Q: The target is a putative glutamine amidotransferase from a prokaryotic dsDNA virus: MCGIVGYSSQDPKPNHFAILHNLIIESSVRGLHSYGYSFVKDDKLITRKYHELDDISFPVSDKIIYHNRYSTSGDYKNHKNNQPIHIDDMALVFNGVIDMRTKHQMEKAHNITMETDNDGEILIQRCGNDKELITRFVNDIKGSFAGIVLDSENKMFVIRNKKRPCWIFEYENATFIASTRDIFKRVDDTFEPTPIKAGVLYEL

The starting nanobody, numbered sequentially like the target, is: QVQLVESGGGLVRTGGSLRLSCAASGSSVSIFMAKWYRQAPGLQREWIATIYKNGVTKYASSVEGRFTGSRENEETVYLYLNNLEPEDTAVYYCEVTILSRDATYWGQGTQVTVSS

Predicted starting complex, target first:
């Protein structure tokens, strides 16, 4: 099972990170996972990747995007293809399938040269951080998508198509994103998240 | 007004066990997340365990397998200290997050002393 979690606040507080840590616990299942998150510090986009949930300690930051992927094999230890997918000044975490073809077939079909084997890179290379291009791209794919973009200018976008859930929750001065309603409800049953509207890009 | 009290410390021999308690009191308090720390004389405070909302507990490598954290209820968490060694001698502190107060709280600490 794969999960995405996002955090955005103009005024980070310790309670926000308590909620964030509980969200990533509920986003994961028992077993071997690949974990990662991205954030911006001093105008630089930073991505960190892990094999153990216990190793994760979030920095104090305005915005964080996070991904976990369950794995039944040791291939999860190769961080190159795990998420966040970080190319130049842009990072992406997503659930879904953009393109199931081989790397070579994807490169030919999309007229790109890929640094990774991950189909999420197609979005980064075709769209960059352009909101209108991202919106059209996500609405035009045949596959499924729910994802969060963070760039080095500390801009954060979230979008899904109708084939993947993505939920949003406001708490005090913070916005949280998680893959499903149940992730939020398992953290606290008084939380009342709402689904994001499919096909609409939200800037956080 | 929230009060947070650690208890259960004491003197034990090497190989002994203790149960530490962290209890929050006040109107409508509920512990969202708790962390246990310890501080030996002359050293910096060391994180040792985190107890999440759902009861999942994460440990520092120095205590994993020997210490167990758990929830009693919404107001109280425990830290079970087993197979204690002299190096575990410290004041043990609890930090709790209470979302209804949008704050974290620390207790006064409870002393654990492990003799040879």

Every structure and binding outcome here comes from computation, and none from measurement.

Does isoleucine in place of the binder's Leu99, in CDR3, improve predicted binding?

A: No, it is a large predicted regression. Leu99 rests against the target's Asn15, Ile19 and Phe191 and makes a backbone hydrogen bond to Tyr171. With isoleucine, no reliable binding arrangement emerges. Branching nearer the backbone may suit this spot poorly. The starting design remains the template, the best so far.

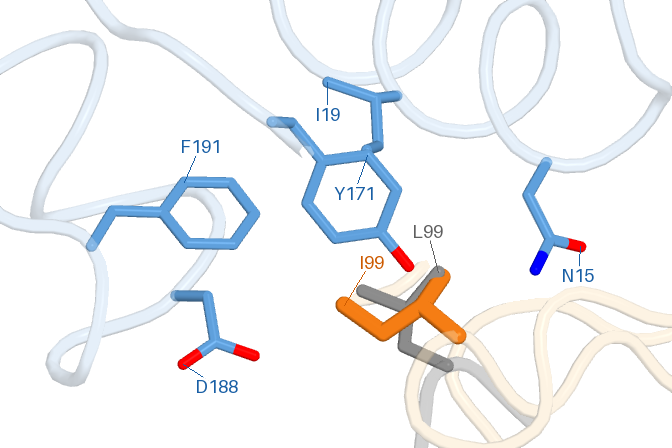
Isoleucine (orange) replaces Leu99 (gray) beside target Asn15, Ile19, Tyr171 and Phe191 (blue). Each close-up shows one of several predicted models, with close polar atoms joined by dashes; the text follows the consensus of the predictions, so the two can differ.

Q: With glycine in place of Ser28 in CDR1 and glutamate in place of Arg101 in CDR3, does the modelled hold change?

A: Yes, it is predicted to hold on better. Neither position touches the target consistently before or after, so contacts do not explain the gain, and neither replacement can be credited alone. Both enter the template.

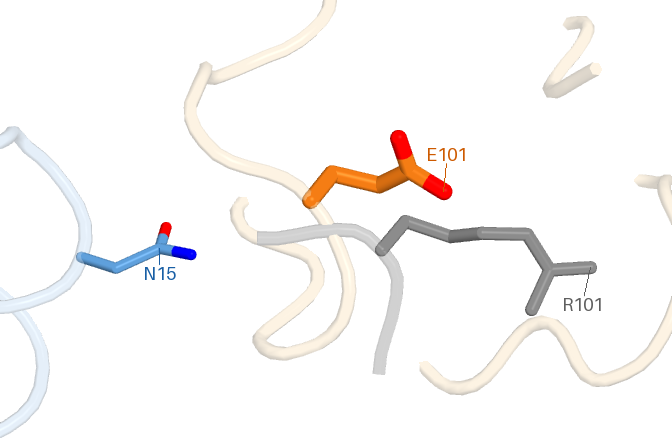
Glutamate replaces Arg101, shown with target Asn15.

Q: Is the binder expected to be worse than the template with leucine in place of Lys58, in CDR2?

A: No, it is predicted to bind better. Lysine lies against the target's Asp54, whereas leucine brushes Ile25, Leu53 and Ile56. The binder's Asn54 also gains packing with target Glu26. A nonpolar side chain plausibly suits that hydrophobic patch, even with such light contact. Leu58 is kept.

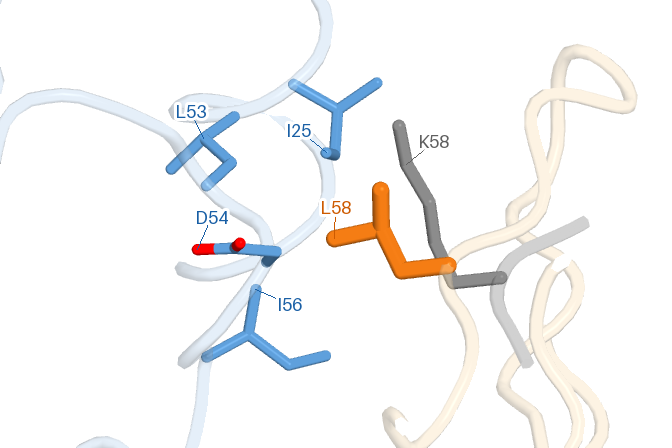
Leucine replaces Lys58 near target Ile25, Leu53, Asp54 and Ile56.

Q: With arginine in place of Tyr52, in CDR2, would the modelled complex be more or less stable?

A: Much less stable, by prediction. Tyr52 sits against His21, Asn22 and Ile25 on a target helix, and the variant finds no convincing placement. A flexible, charged chain probably cannot stand in for the broad aromatic ring. Tyrosine stays.

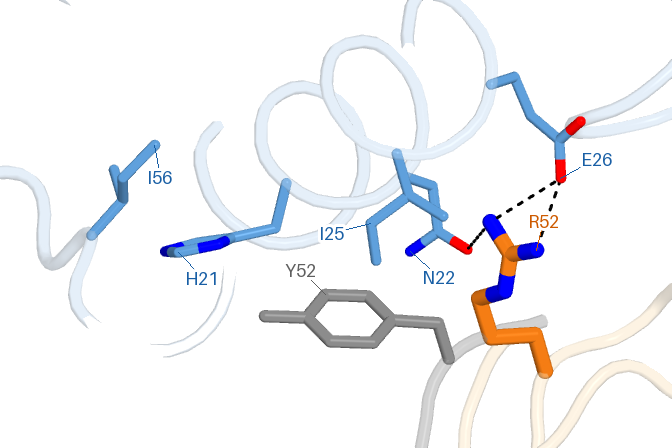
Arginine replaces Tyr52 near target His21, Asn22 and Ile25.

Q: With asparagine in place of the new Leu58, is predicted binding more or less avid?

A: Far less avid in the model. Asparagine grazes the target's Ile25 but loses Leu53 and Ile56. New packing of binder Trp47 on target Asp55, and binder Thr97 on target Asn15, does not compensate. Leucine and lysine both offer more hydrocarbon than asparagine, which may be what this position needs. Leucine stays.

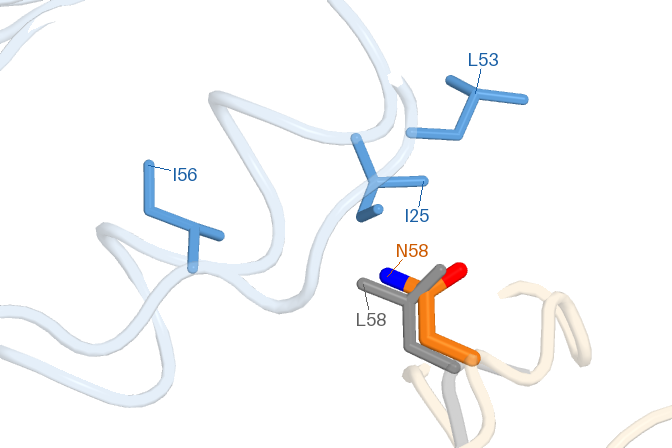
Asparagine replaces Leu58 near target Ile25, Leu53 and Ile56.

Q: Do glutamine in place of Thr97 and asparagine in place of Ala103, both in CDR3, improve predicted binding?

A: No, they bring a large predicted regression. In the template, Thr97 meets the target's Ala18, while Ala103 has no consistent partner. The variant yields no dependable complex. Longer glutamine might crowd the helix, but the two effects cannot be separated. Neither is kept.

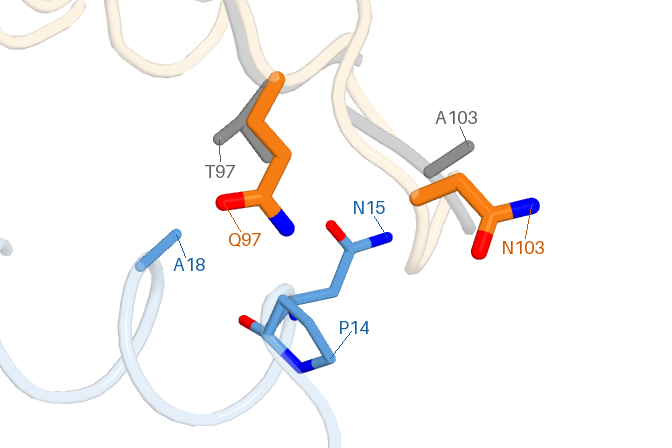
Glutamine replaces Thr97 and asparagine replaces Ala103, overlaid on the template's pose near target Pro14, Asn15 and Ala18.

Q: If isoleucine goes in place of Leu99 on the current template, does the hold differ?

A: Yes, it loses much of its predicted hold. Leucine's contacts with target Asn15, Ile19 and Phe191 disappear, and isoleucine finds no lasting partner. The binder shifts, and its Asn54 loses packing against target Glu26. Shape appears to matter here beyond hydrophobicity, so leucine remains.

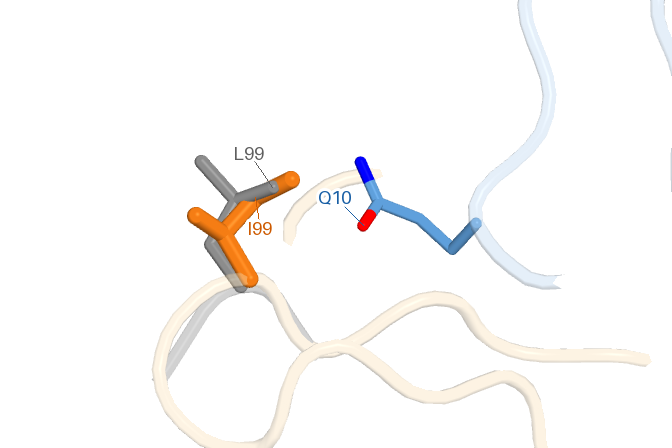
Isoleucine replaces Leu99, with the template overlaid on the variant's pose and target Gln10 drawn.

Q: Is the binder worse with asparagine in place of Phe32 in CDR1 and glutamine in place of Glu101 in CDR3?

A: Yes, it is predicted to bind far worse. Phe32 covers the target's Ala18, Ile19, Asn22 and Val187. The variant docks differently, with Asn32 only skimming target Gln10, and position 101 lacks a regular partner either way. Losing the ring from a largely nonpolar surface is the likelier cause, though it is not isolated. Both are dropped.

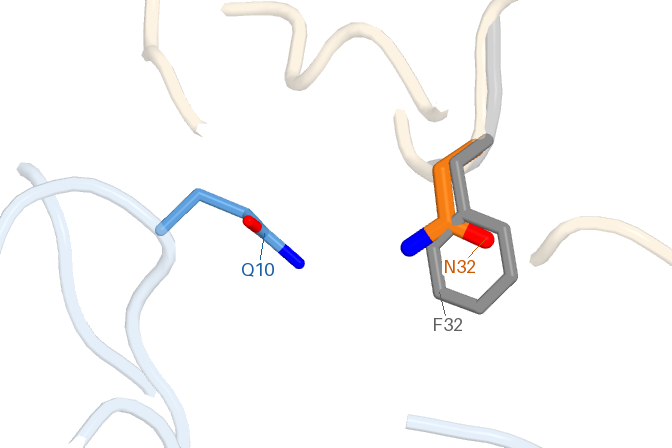
Asparagine replaces Phe32, with the template overlaid on the variant's pose and target Gln10 drawn.

Q: Would phenylalanine in place of Tyr59, in CDR2, make the complex more or less stable?

A: About equally stable, as modelled. Either ring makes only glancing contact with the target's Asp54, so the hydroxyl seems to contribute little. The template keeps tyrosine.

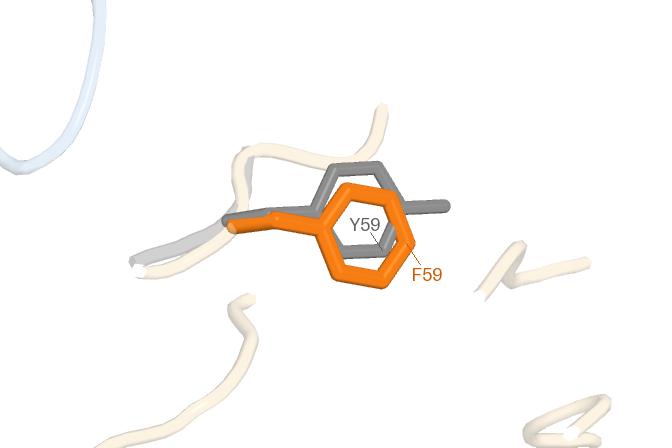
Phenylalanine replaces Tyr59, with no target residue near enough to draw.

Q: With serine in place of Asp102, in CDR3, does the variant bind less or more avidly?

A: More avidly, the prediction says. Aspartate hydrogen-bonds to the target's Asn15 but sits near the similarly negative Glu172. Serine instead rests against target Lys13. Binder Lys53 gains a salt bridge to target Asp188, while binder Thr97 gains packing and Leu99 a backbone hydrogen bond with target Asn15. Binder Asn54 loses its packing on target Glu26. Relief of charge repulsion may let the loop settle, and Ser102 joins the template.

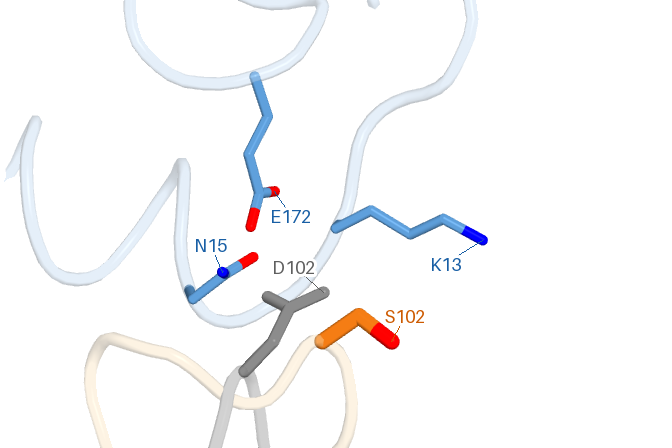
Serine replaces Asp102 near target Lys13, Asn15 and Glu172.

Q: Is alanine in place of the binder's Asn54, in CDR2, an improvement?

A: No, predicted binding is about the same. The hydrogen bond to target Glu26 gives way to faint contacts with Asn22, Glu26 and Arg186. Binder Phe32 gains packing on target Phe191, while binder Lys53 loses a hydrogen bond to the backbone of target Val187. Asparagine's bond seems dispensable, or its loss is offset. The template is unchanged.

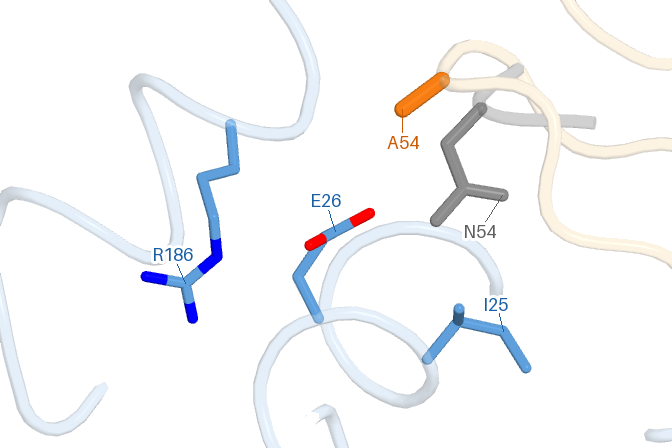
Alanine replaces Asn54 near target Ile25, Glu26 and Arg186.

Q: With lysine in place of Ser102, does the binder hold on any differently?

A: Yes, its predicted hold falls sharply. Serine fits against the target's Lys13, but the lysine variant has no trustworthy docking. A long, positive chain might crowd or repel Lys13, despite the nearby Glu172. Since serine outperforms both aspartate and lysine, small and neutral looks preferable, and it stays.

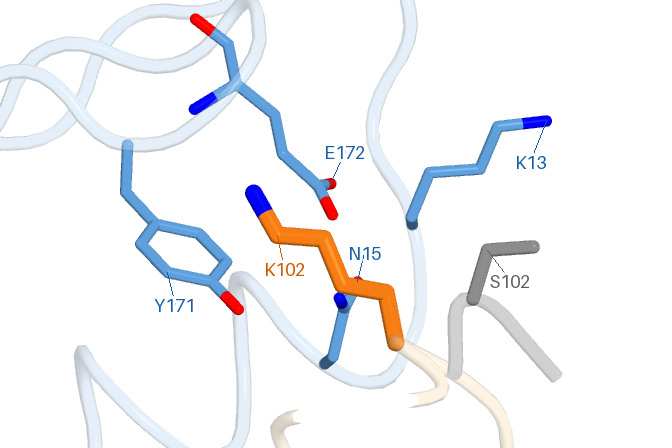
Lysine replaces Ser102, overlaid on the template's pose near target Lys13, Asn15, Tyr171 and Glu172.

Q: Is the binder worse with tyrosine in place of Glu101, in CDR3?

A: Yes, it is predicted to bind worse. Glutamate now grazes the target's Asn15, whereas tyrosine makes no persistent contact. Binder Ser102 gains a hydrogen bond to target Glu172, but the salt bridge from binder Lys53 to target Asp188 disappears. Binder Leu99 also loses its backbone bond to target Asn15 and its packing on Tyr171. The effect may therefore be indirect, through loop positioning. Glutamate is retained.

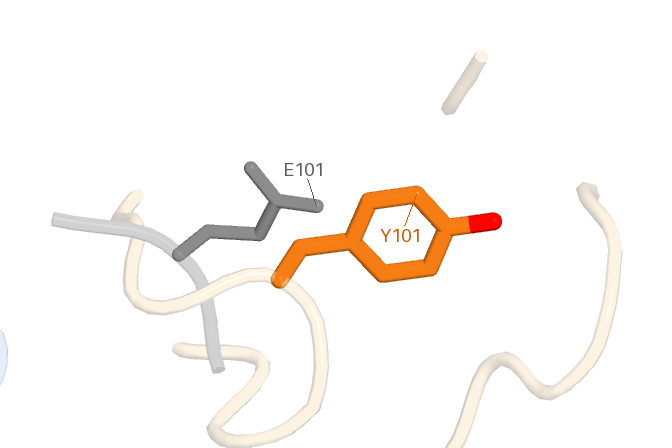
Tyrosine replaces Glu101, with no target residue near enough to draw.

Q: With isoleucine in place of Leu99 and arginine in place of its neighbor Ser100, would the complex be more or less stable?

A: Less stable, as computed. Isoleucine preserves the backbone bonds to target Asn15 and Tyr171 and the contact with Ile19, but loses packing on Tyr171 and Phe191. Arginine, like serine, only brushes target Tyr171 and Glu172, and it no longer reaches Asn15. The lost aromatic packing fits the earlier isoleucine results, although arginine's share is unknown. Neither is adopted.

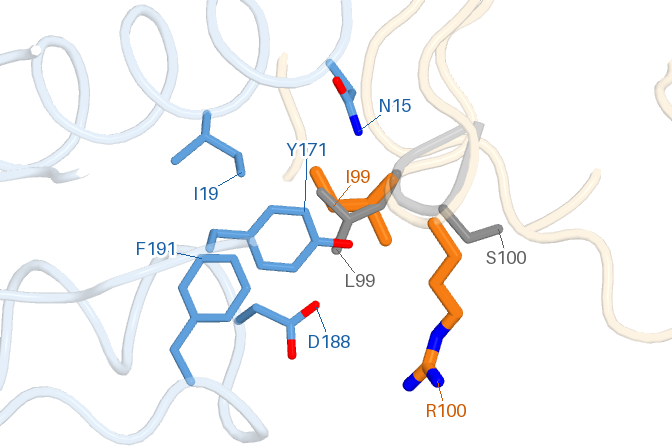
Isoleucine replaces Leu99 and arginine replaces Ser100 near target Asn15, Ile19, Tyr171 and Phe191.

Q: With leucine in place of Phe32 in CDR1 and arginine in place of Tyr52 in CDR2, is binding less or more avid?

A: Far less avid, by prediction. The template's rings cover the target helix from Ala18 to Ile25, and without them no credible complex forms. Arg52 alone already produces a large predicted loss, so this says little about Leu32. Both rings stay.

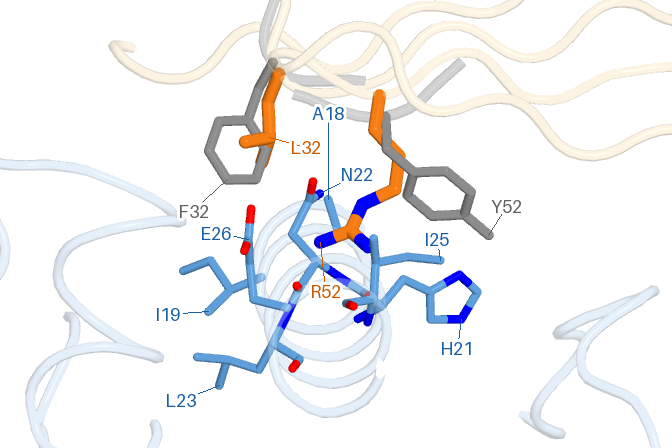
Leucine replaces Phe32 and arginine replaces Tyr52, overlaid on the template's pose near target Ala18, Ile19, His21, Asn22 and Ile25.

Q: Which design comes out best, and what does this target want from a binder?

A: The best carries Gly28, Leu58, Glu101 and Ser102, and is predicted to bind far better than the start, with a confidently modelled interface: QVQLVESGGGLVRTGGSLRLSCAASGSGVSIFMAKWYRQAPGLQREWIATIYKNGVTLYASSVEGRFTGSRENEETVYLYLNNLEPEDTAVYYCEVTILSESATYWGQGTQVTVSS

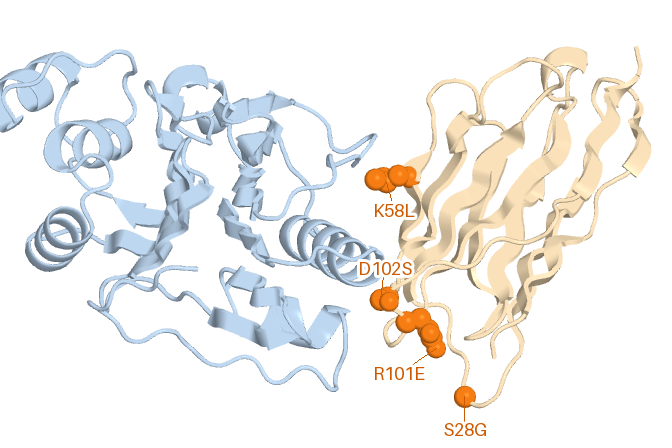
The final complex shows the target in pale blue, the binder in pale orange and the changed side chains as orange spheres.

The predictions favor covering the target helix around Ala18, Ile19, Asn22 and Ile25 with the binder's aromatic Phe32 and Tyr52, supported by Met33, Val56 and Thr97. They favor leucine at binder position 99, reaching target Ile19, Tyr171 and Phe191, and at position 58, beside the hydrophobic patch. Small, neutral serine suits binder position 102, and glutamate beats tyrosine at 101. Binder Lys53 pairs with target Asp188, though no variant tests it, while binder positions 54 and 59 tolerate alanine and phenylalanine, respectively.

On the binder, the predictions argue against isoleucine at 99, arginine at 52, asparagine at 58, and aspartate or lysine at 102. They also caution against polar replacement of Phe32 or enlargement of Thr97, though that evidence comes only from paired replacements.